# Designing a minibinder against a Bacillales serine hydroxymethyltransferase

The binder covers a mostly helical surface of this Bacillales serine hydroxymethyltransferase, where nonpolar and aromatic side chains alternate with polar ones. It has 79 residues, arranged in two helices.

Target sequence: MFSFIKDPRLGISLPQLDLEWTQYNKETQQEILLKWEKIRGSIPDRIKELEEEINDKQAQLNDEADFERSCELNSEIAGHASVINDLWLWYRMNQHVSSSKIHS

Starting binder: SNEEEEEEIEYMIELLAYMLKVITVLRIIIFFLKKMVLFSPELSEEEKKELKKILDRMDKSLEEMKEGAKEIYEILKEQ

Backbone model:
Amino acid sequence: MFSFIKDPRLGISLPQLDLEWTQYNKETQQEILLKWEKIRGSIPDRIKELEEEINDKQAQLNDEADFERSCELNSEIAGHASVINDLWLWYRMNQHVSSSKIHS
Amino acid sequence: SNEEEEEEIEYMIELLAYMLKVITVLRIIIFFLKKMVLFSPELSEEEKKELKKILDRMDKSLEEMKEGAKEIYEILKEQ
Repeated sequence: MFSFIKDPRLGISLPQLDLEWTQYNKETQQEILLKWEKIRGSIPDRIKELEEEINDKQAQLNDEADFERSCELNSEIAGHASVINDLWLWYRMNQHVSSSKIHS
Repeated sequence: SNEEEEEEIEYMIELLAYMLKVITVLRIIIFFLKKMVLFSPELSEEEKKELKKILDRMDKSLEEMKEGAKEIYEILKEQ
């Protein structure tokens, strides 16, 4: 049994596996991998959305005279950057896991 | 006079706001460096892990600088 649960911070669904990988039959393994590849393929578009938001907030910051609002914009930009970094980690990690689990 | 003191306080706050802009640029640079490290073909996985720790530490320092600027701002706005 497995599921894909949306992570609201990342904005993508992540796999939740109830068994060790080798305990799934080949049809189920292929289903999991296909579903993950679709989600992984959406990661670059999700990152572009976040980068556009960072650019907008940076432009707001450049024109912002209020100190407290400037702090908020800094925190929002840092939060988006953190999400982007985590999304790249998920994007990169998949190839290693896929290859290993299929051939074992 | 009160007017001259208020102008000096406003100028200091303006400098703090400018400092926030600089801090933000530095955090964005660190973000790009973290991406470059992650995807580097020249670095081992051990080197990537160590550089990521250093870059994370640099960003934490910038967050602390932001918090310091906020503390100064709170003192100044009470003037």

On the target, F67 sits beside a short loop at one end of the site, N74, I77 and A81 line the middle, and W88 and R92 mark the far end. Every structure here, and every gain, loss or tie, comes from computation rather than measurement. Each round modifies the current lead, initially the starting binder.

## Round 1

L to M at position 16 with K to L at position 21 likely makes a far poorer binder. In the lead, L16 rests on target F67, while K21 lies against target L61 and N62 and hydrogen-bonds to the N62 backbone. Leucine's side chain cannot make that bond, a possible cause, but the variant has no reliable placement to inspect.

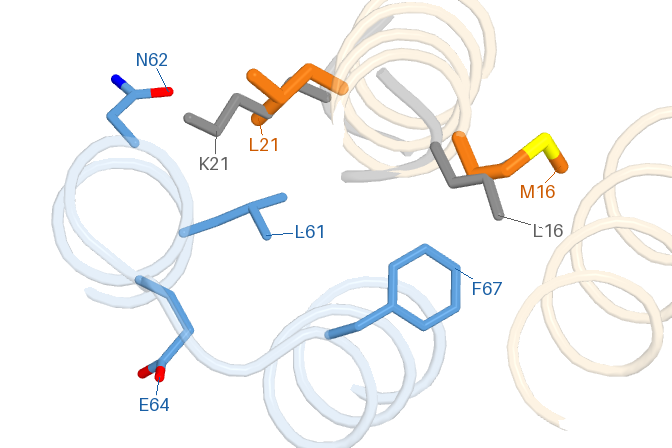
Replacements at 21 (K to L) and 16 (L to M) near target L61, N62, E64 and F67, with old side chains gray, new ones orange and target residues blue. These views use one predicted model apiece and draw its polar contacts as dashes; the text follows the consensus of the predictions, so the two can differ.

## Round 2

By calculation, F to L at position 39 with Y to R at position 73 appears to compromise binding severely. The lead's F39 meets target W88 and R92, and its Y73 meets target F67 and E68. The variant cannot be placed with confidence, perhaps because both ends of the interface lose an aromatic ring.

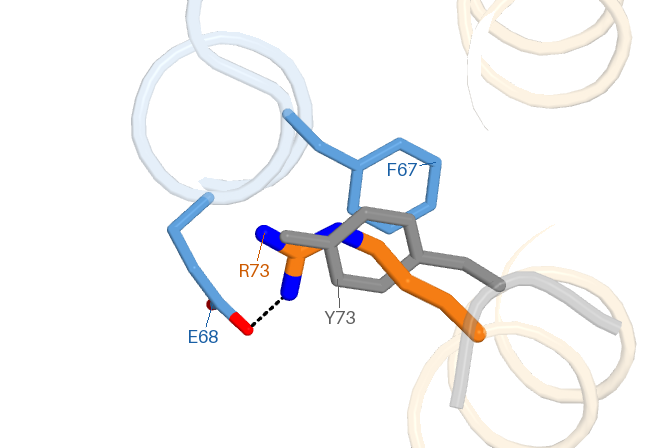
Y to R at position 73, beside target F67 and E68.

## Round 3

Next to the current lead, the variant with S to G at position 61 and Q to L at position 79 is predicted to bind about equally well. Neither binder position has a lasting target contact before or after, which fits the tie. The lead stays.

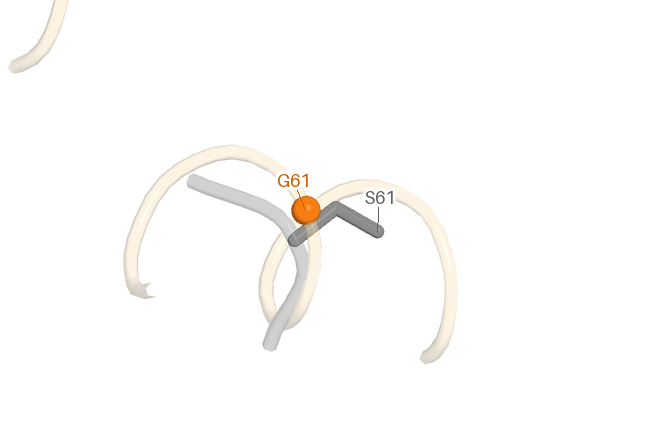
S to G at position 61, with no target residue near enough to draw.

## Round 4

Incorporating L to P at position 38 is expected to reduce affinity sharply. Binder L38 nestles against target W88, L89 and R92, and with proline no dependable complex emerges. Proline has less reach and lacks the backbone NH a helix uses, so it probably harms both packing and helix shape.

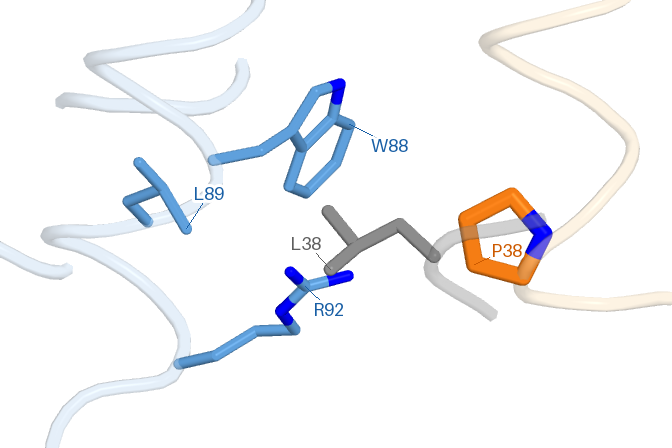
L to P at position 38, beside target W88, L89 and R92.

## Round 5

In silico, L to Q at position 20 with R to N at position 27 should lower affinity greatly. The lead's L20 contacts target F67, C71 and N74, and its R27 hydrogen-bonds to N74. The variant's placement is uncertain. Burying a polar amide at 20 could be costly, though the shorter side chain at 27 may contribute.

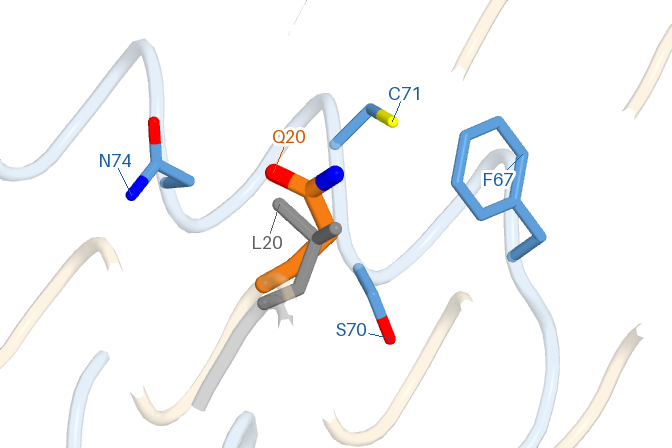
L to Q at position 20, near target F67, S70, C71 and N74.

## Round 6

The mutant with I to T at position 13 and Y to K at position 73 looks like a large step backward in the predictions. Binder I13 only grazes target F67, whereas Y73 lies against F67 and E68. Again no trustworthy complex forms. Both variants lacking Y73 fare badly, suggesting its ring matters, although neither isolates it.

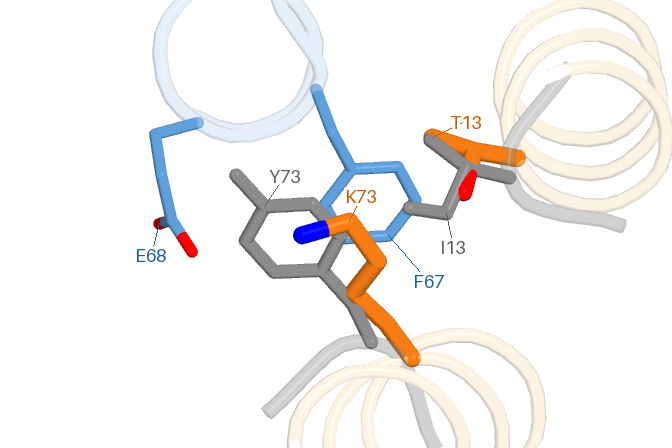
Y to K at position 73 and I to T at position 13, near target F67 and E68.

## Round 7

A to I at position 17 likely makes a better binder. Alanine hardly reaches target F67, while isoleucine packs against A65, D66 and F67, apparently filling spare room beside the loop. Elsewhere, binder L20 trades target N74 for S70, binder K34 meets target N85, and the L38 backbone hydrogen-bonds to target R92. This becomes the current lead.

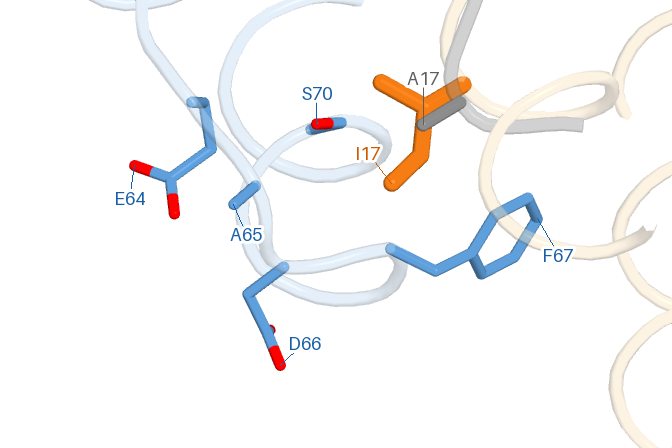
A to I at position 17, near target E64, A65, D66, F67 and S70.

## Round 8

Computationally, T to A at position 24 with L to F at position 38 appears neutral. Alanine gives up threonine's packing on target L61 and I77 and its hydrogen bond to N74. Phenylalanine keeps leucine's partners, target W88, L89 and R92, without the backbone bond. Binder L20 gains a backbone bond to N74, and binder F31 shifts from target N85 to W88. Gains may offset losses, and neither replacement is kept.

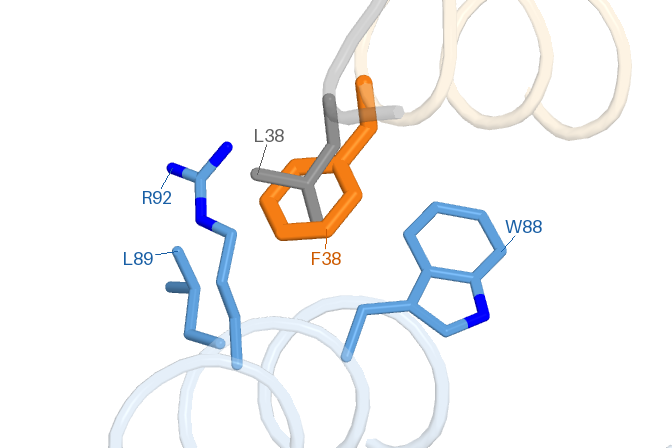
L to F at position 38, beside target W88, L89 and R92.

## Round 9

Against the current lead, the variant with F to I at position 39 and K to L at position 48 is predicted to bind worse. Leucine at 48 replaces a positive charge near target R92 with packing, which looks helpful. However, I39 retains only target W88, and binder L38 also stops packing on R92. Those losses plausibly outweigh the relieved repulsion.

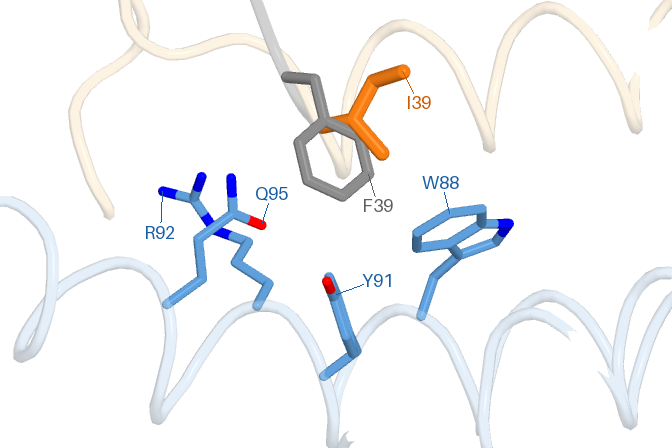
F to I at position 39, near target W88, Y91, R92 and Q95.

## Round 10

Introducing L to M at position 16 and L to H at position 20 is expected to cut affinity steeply. Both leucines touch target F67, and L20 also meets S70 and C71. The variant finds no convincing position. As in round 5, a polar residue at 20 is suspect, but M16 also appears in round 1, so the cause remains open.

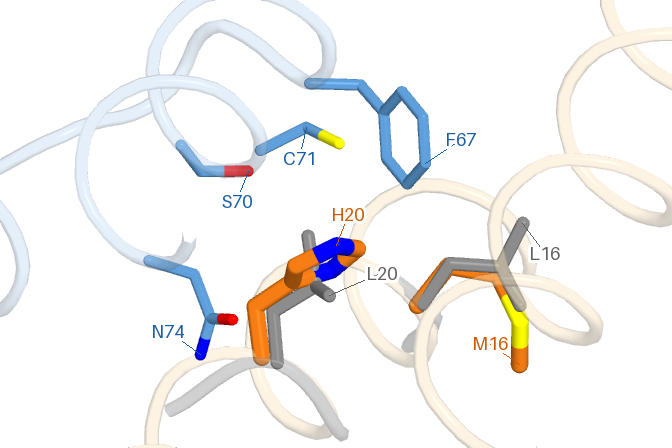
L to H at position 20 and L to M at position 16, near target F67, S70, C71 and N74.

## Round 11

In the model, K to R at position 21 with K to T at position 35 should raise affinity. Arginine keeps lysine's packing and extends its hydrogen bonding from the target's N62 backbone to that of L61 and E64 too. Threonine, like lysine, touches target W88, while binder L38 loses its backbone bond to R92. Arginine's branched donor group suits backbone carbonyls and may explain the gain. Both replacements enter the lead.

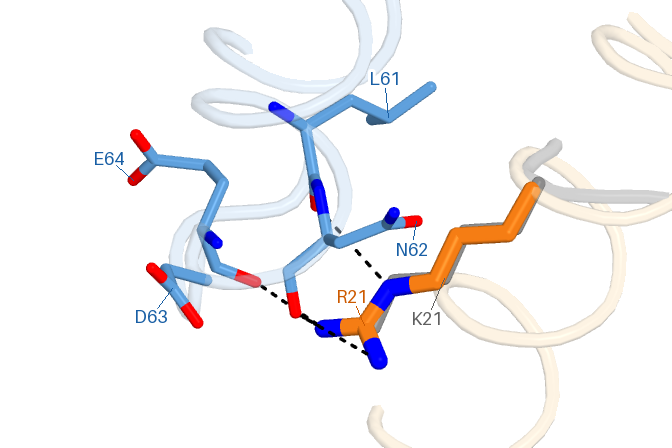
K to R at position 21, beside target L61, N62, D63 and E64.

## Round 12

The mutant with L to N at position 16 and I to V at position 28 looks like a step backward computationally. N16 still contacts target F67. The smaller V28, however, only brushes target I54, Q58 and I77, where isoleucine packs against the latter two. Lost reach is a reasonable explanation, though asparagine may also cost something.

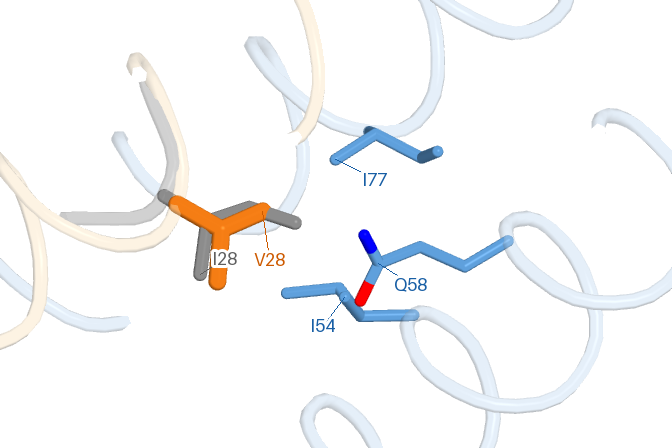
I to V at position 28, near target I54, Q58 and I77.

## Round 13

I to L at position 28 with K to N at position 52 likely makes a better binder. Leucine keeps target Q58 and I77 and adds I54, while position 52 makes no lasting contact either way. Binder F31 gains target S82, and T35 and the F31 backbone hydrogen-bond to target N85. Leucine's branching, farther from the backbone, probably fits better. Both replacements are carried forward.

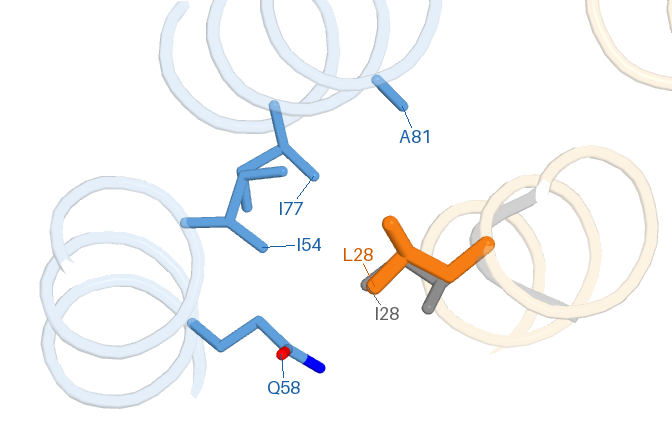
I to L at position 28, near target I54, Q58, I77 and A81.

## Round 14

By calculation, R to K at position 27 with E to K at position 45 appears neutral. Binder R27 by now only skims target N74 and A78, as does lysine. K45 loses glutamate's salt bridge to target R92, suggesting that this pairing contributes little. The lead is unchanged.

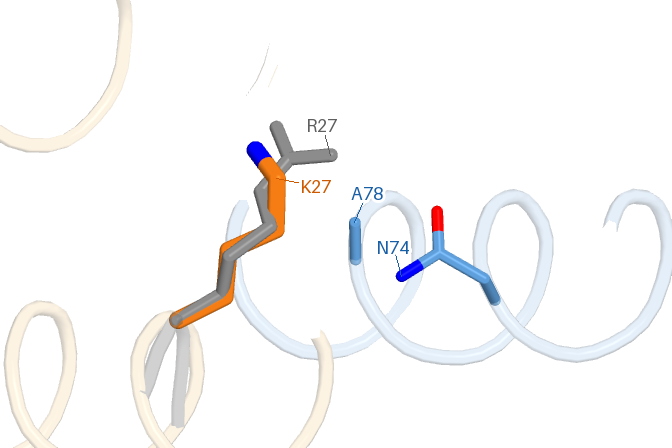
R to K at position 27, near target N74 and A78.

## Round 15

Next to the current lead, the variant with L to Q at position 16 and F to H at position 31 is predicted to bind about as well. Q16 still touches target F67. H31 keeps phenylalanine's contacts with target A81, S82 and N85 and adds a hydrogen bond to N85, perhaps offsetting the cost of burying a polar ring. Neither is adopted.

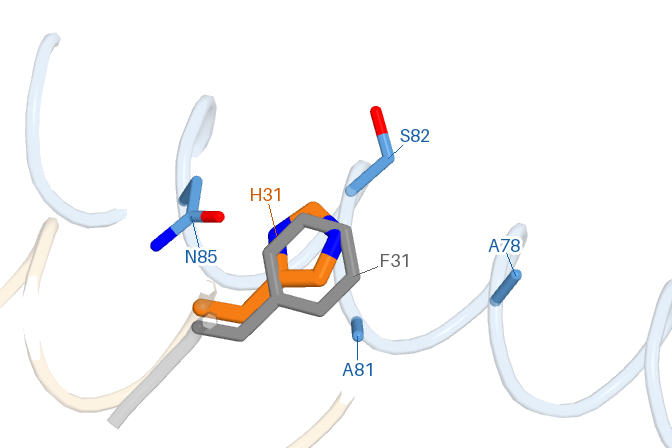
F to H at position 31, near target A78, A81, S82 and N85.

## Round 16

Incorporating R to V at position 27 and F to L at position 31 is expected to boost affinity. Valine packs against target A78, which arginine hardly touches. L31 keeps target A81 and N85 and exchanges S82 for I84, although its backbone and binder T35 lose their hydrogen bonds to N85. Closer nonpolar packing seems to outweigh those bonds. The pair joins the lead.

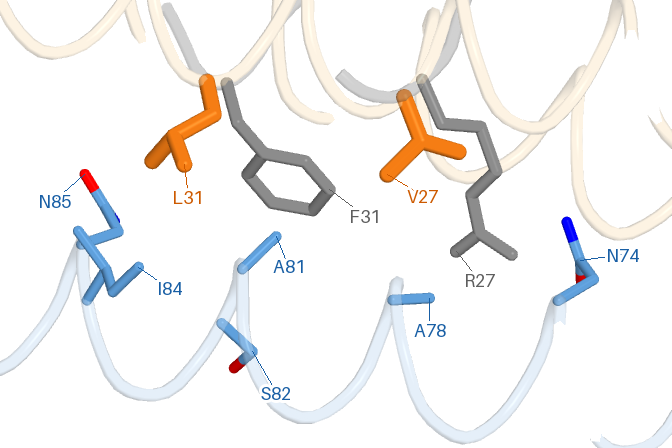
F to L at position 31 and R to V at position 27, near target N74, A78, A81, S82, I84 and N85.

## Round 17

In silico, K to R at position 77 should leave affinity about the same. Either positive side chain forms a salt bridge with target E68, so the lead keeps its lysine.

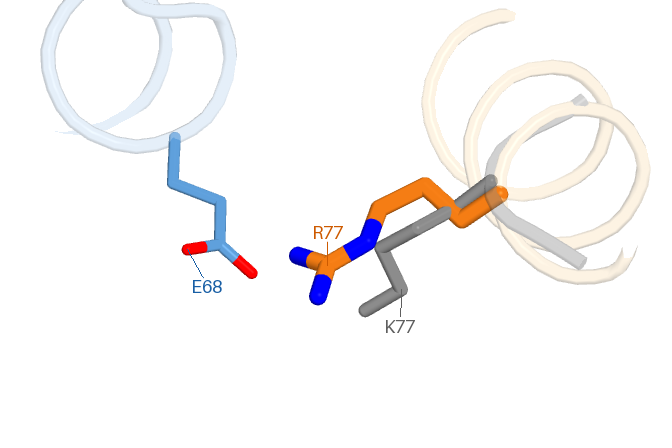
K to R at position 77, beside target E68.

## What the target wants

The best design is the lead from round 16, carrying I17, R21, V27, L28, L31, T35 and N52. Its interface is confidently modelled, and it is predicted to bind far better than the start.

Final binder: SNEEEEEEIEYMIELLIYMLRVITVLVLIILFLKTMVLFSPELSEEEKKELNKILDRMDKSLEEMKEGAKEIYEILKEQ

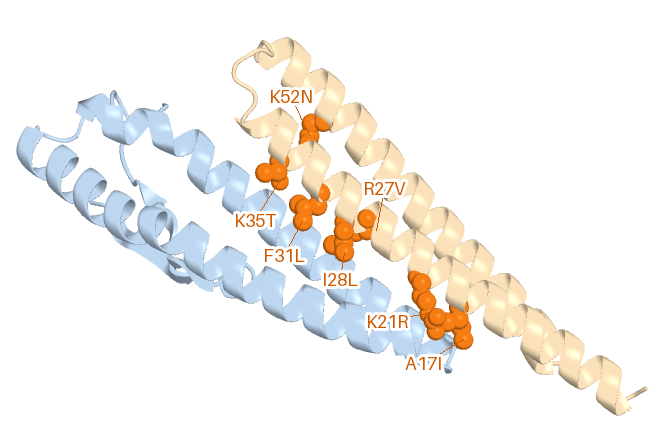
The final complex, with the target pale blue, the binder pale orange and side chains that differ from the start as orange spheres.

The predictions favor nonpolar packing along the binder's first helix. Around target F67, that means isoleucine at 17, the only isolated gain, and leucine at 20, with Y73 joining from the second helix. In the middle, they favor leucine at 28 against target I54, Q58 and I77, valine at 27 against A78, and leucine at 31 against A81 and I84. At target W88 and R92, they favor leucine or phenylalanine at 38 and an aromatic ring at 39.

Among polar contacts, the models favor arginine at 21 facing the target backbone, while lysine and arginine serve equally at 77. The salt bridge from binder E45 appears dispensable. Avoid proline at 38, and, on the less certain evidence of paired replacements, be wary of methionine at 16, polar residues at 20, leucine at 21, a shorter side chain at 28 and losing the rings at 39 or 73.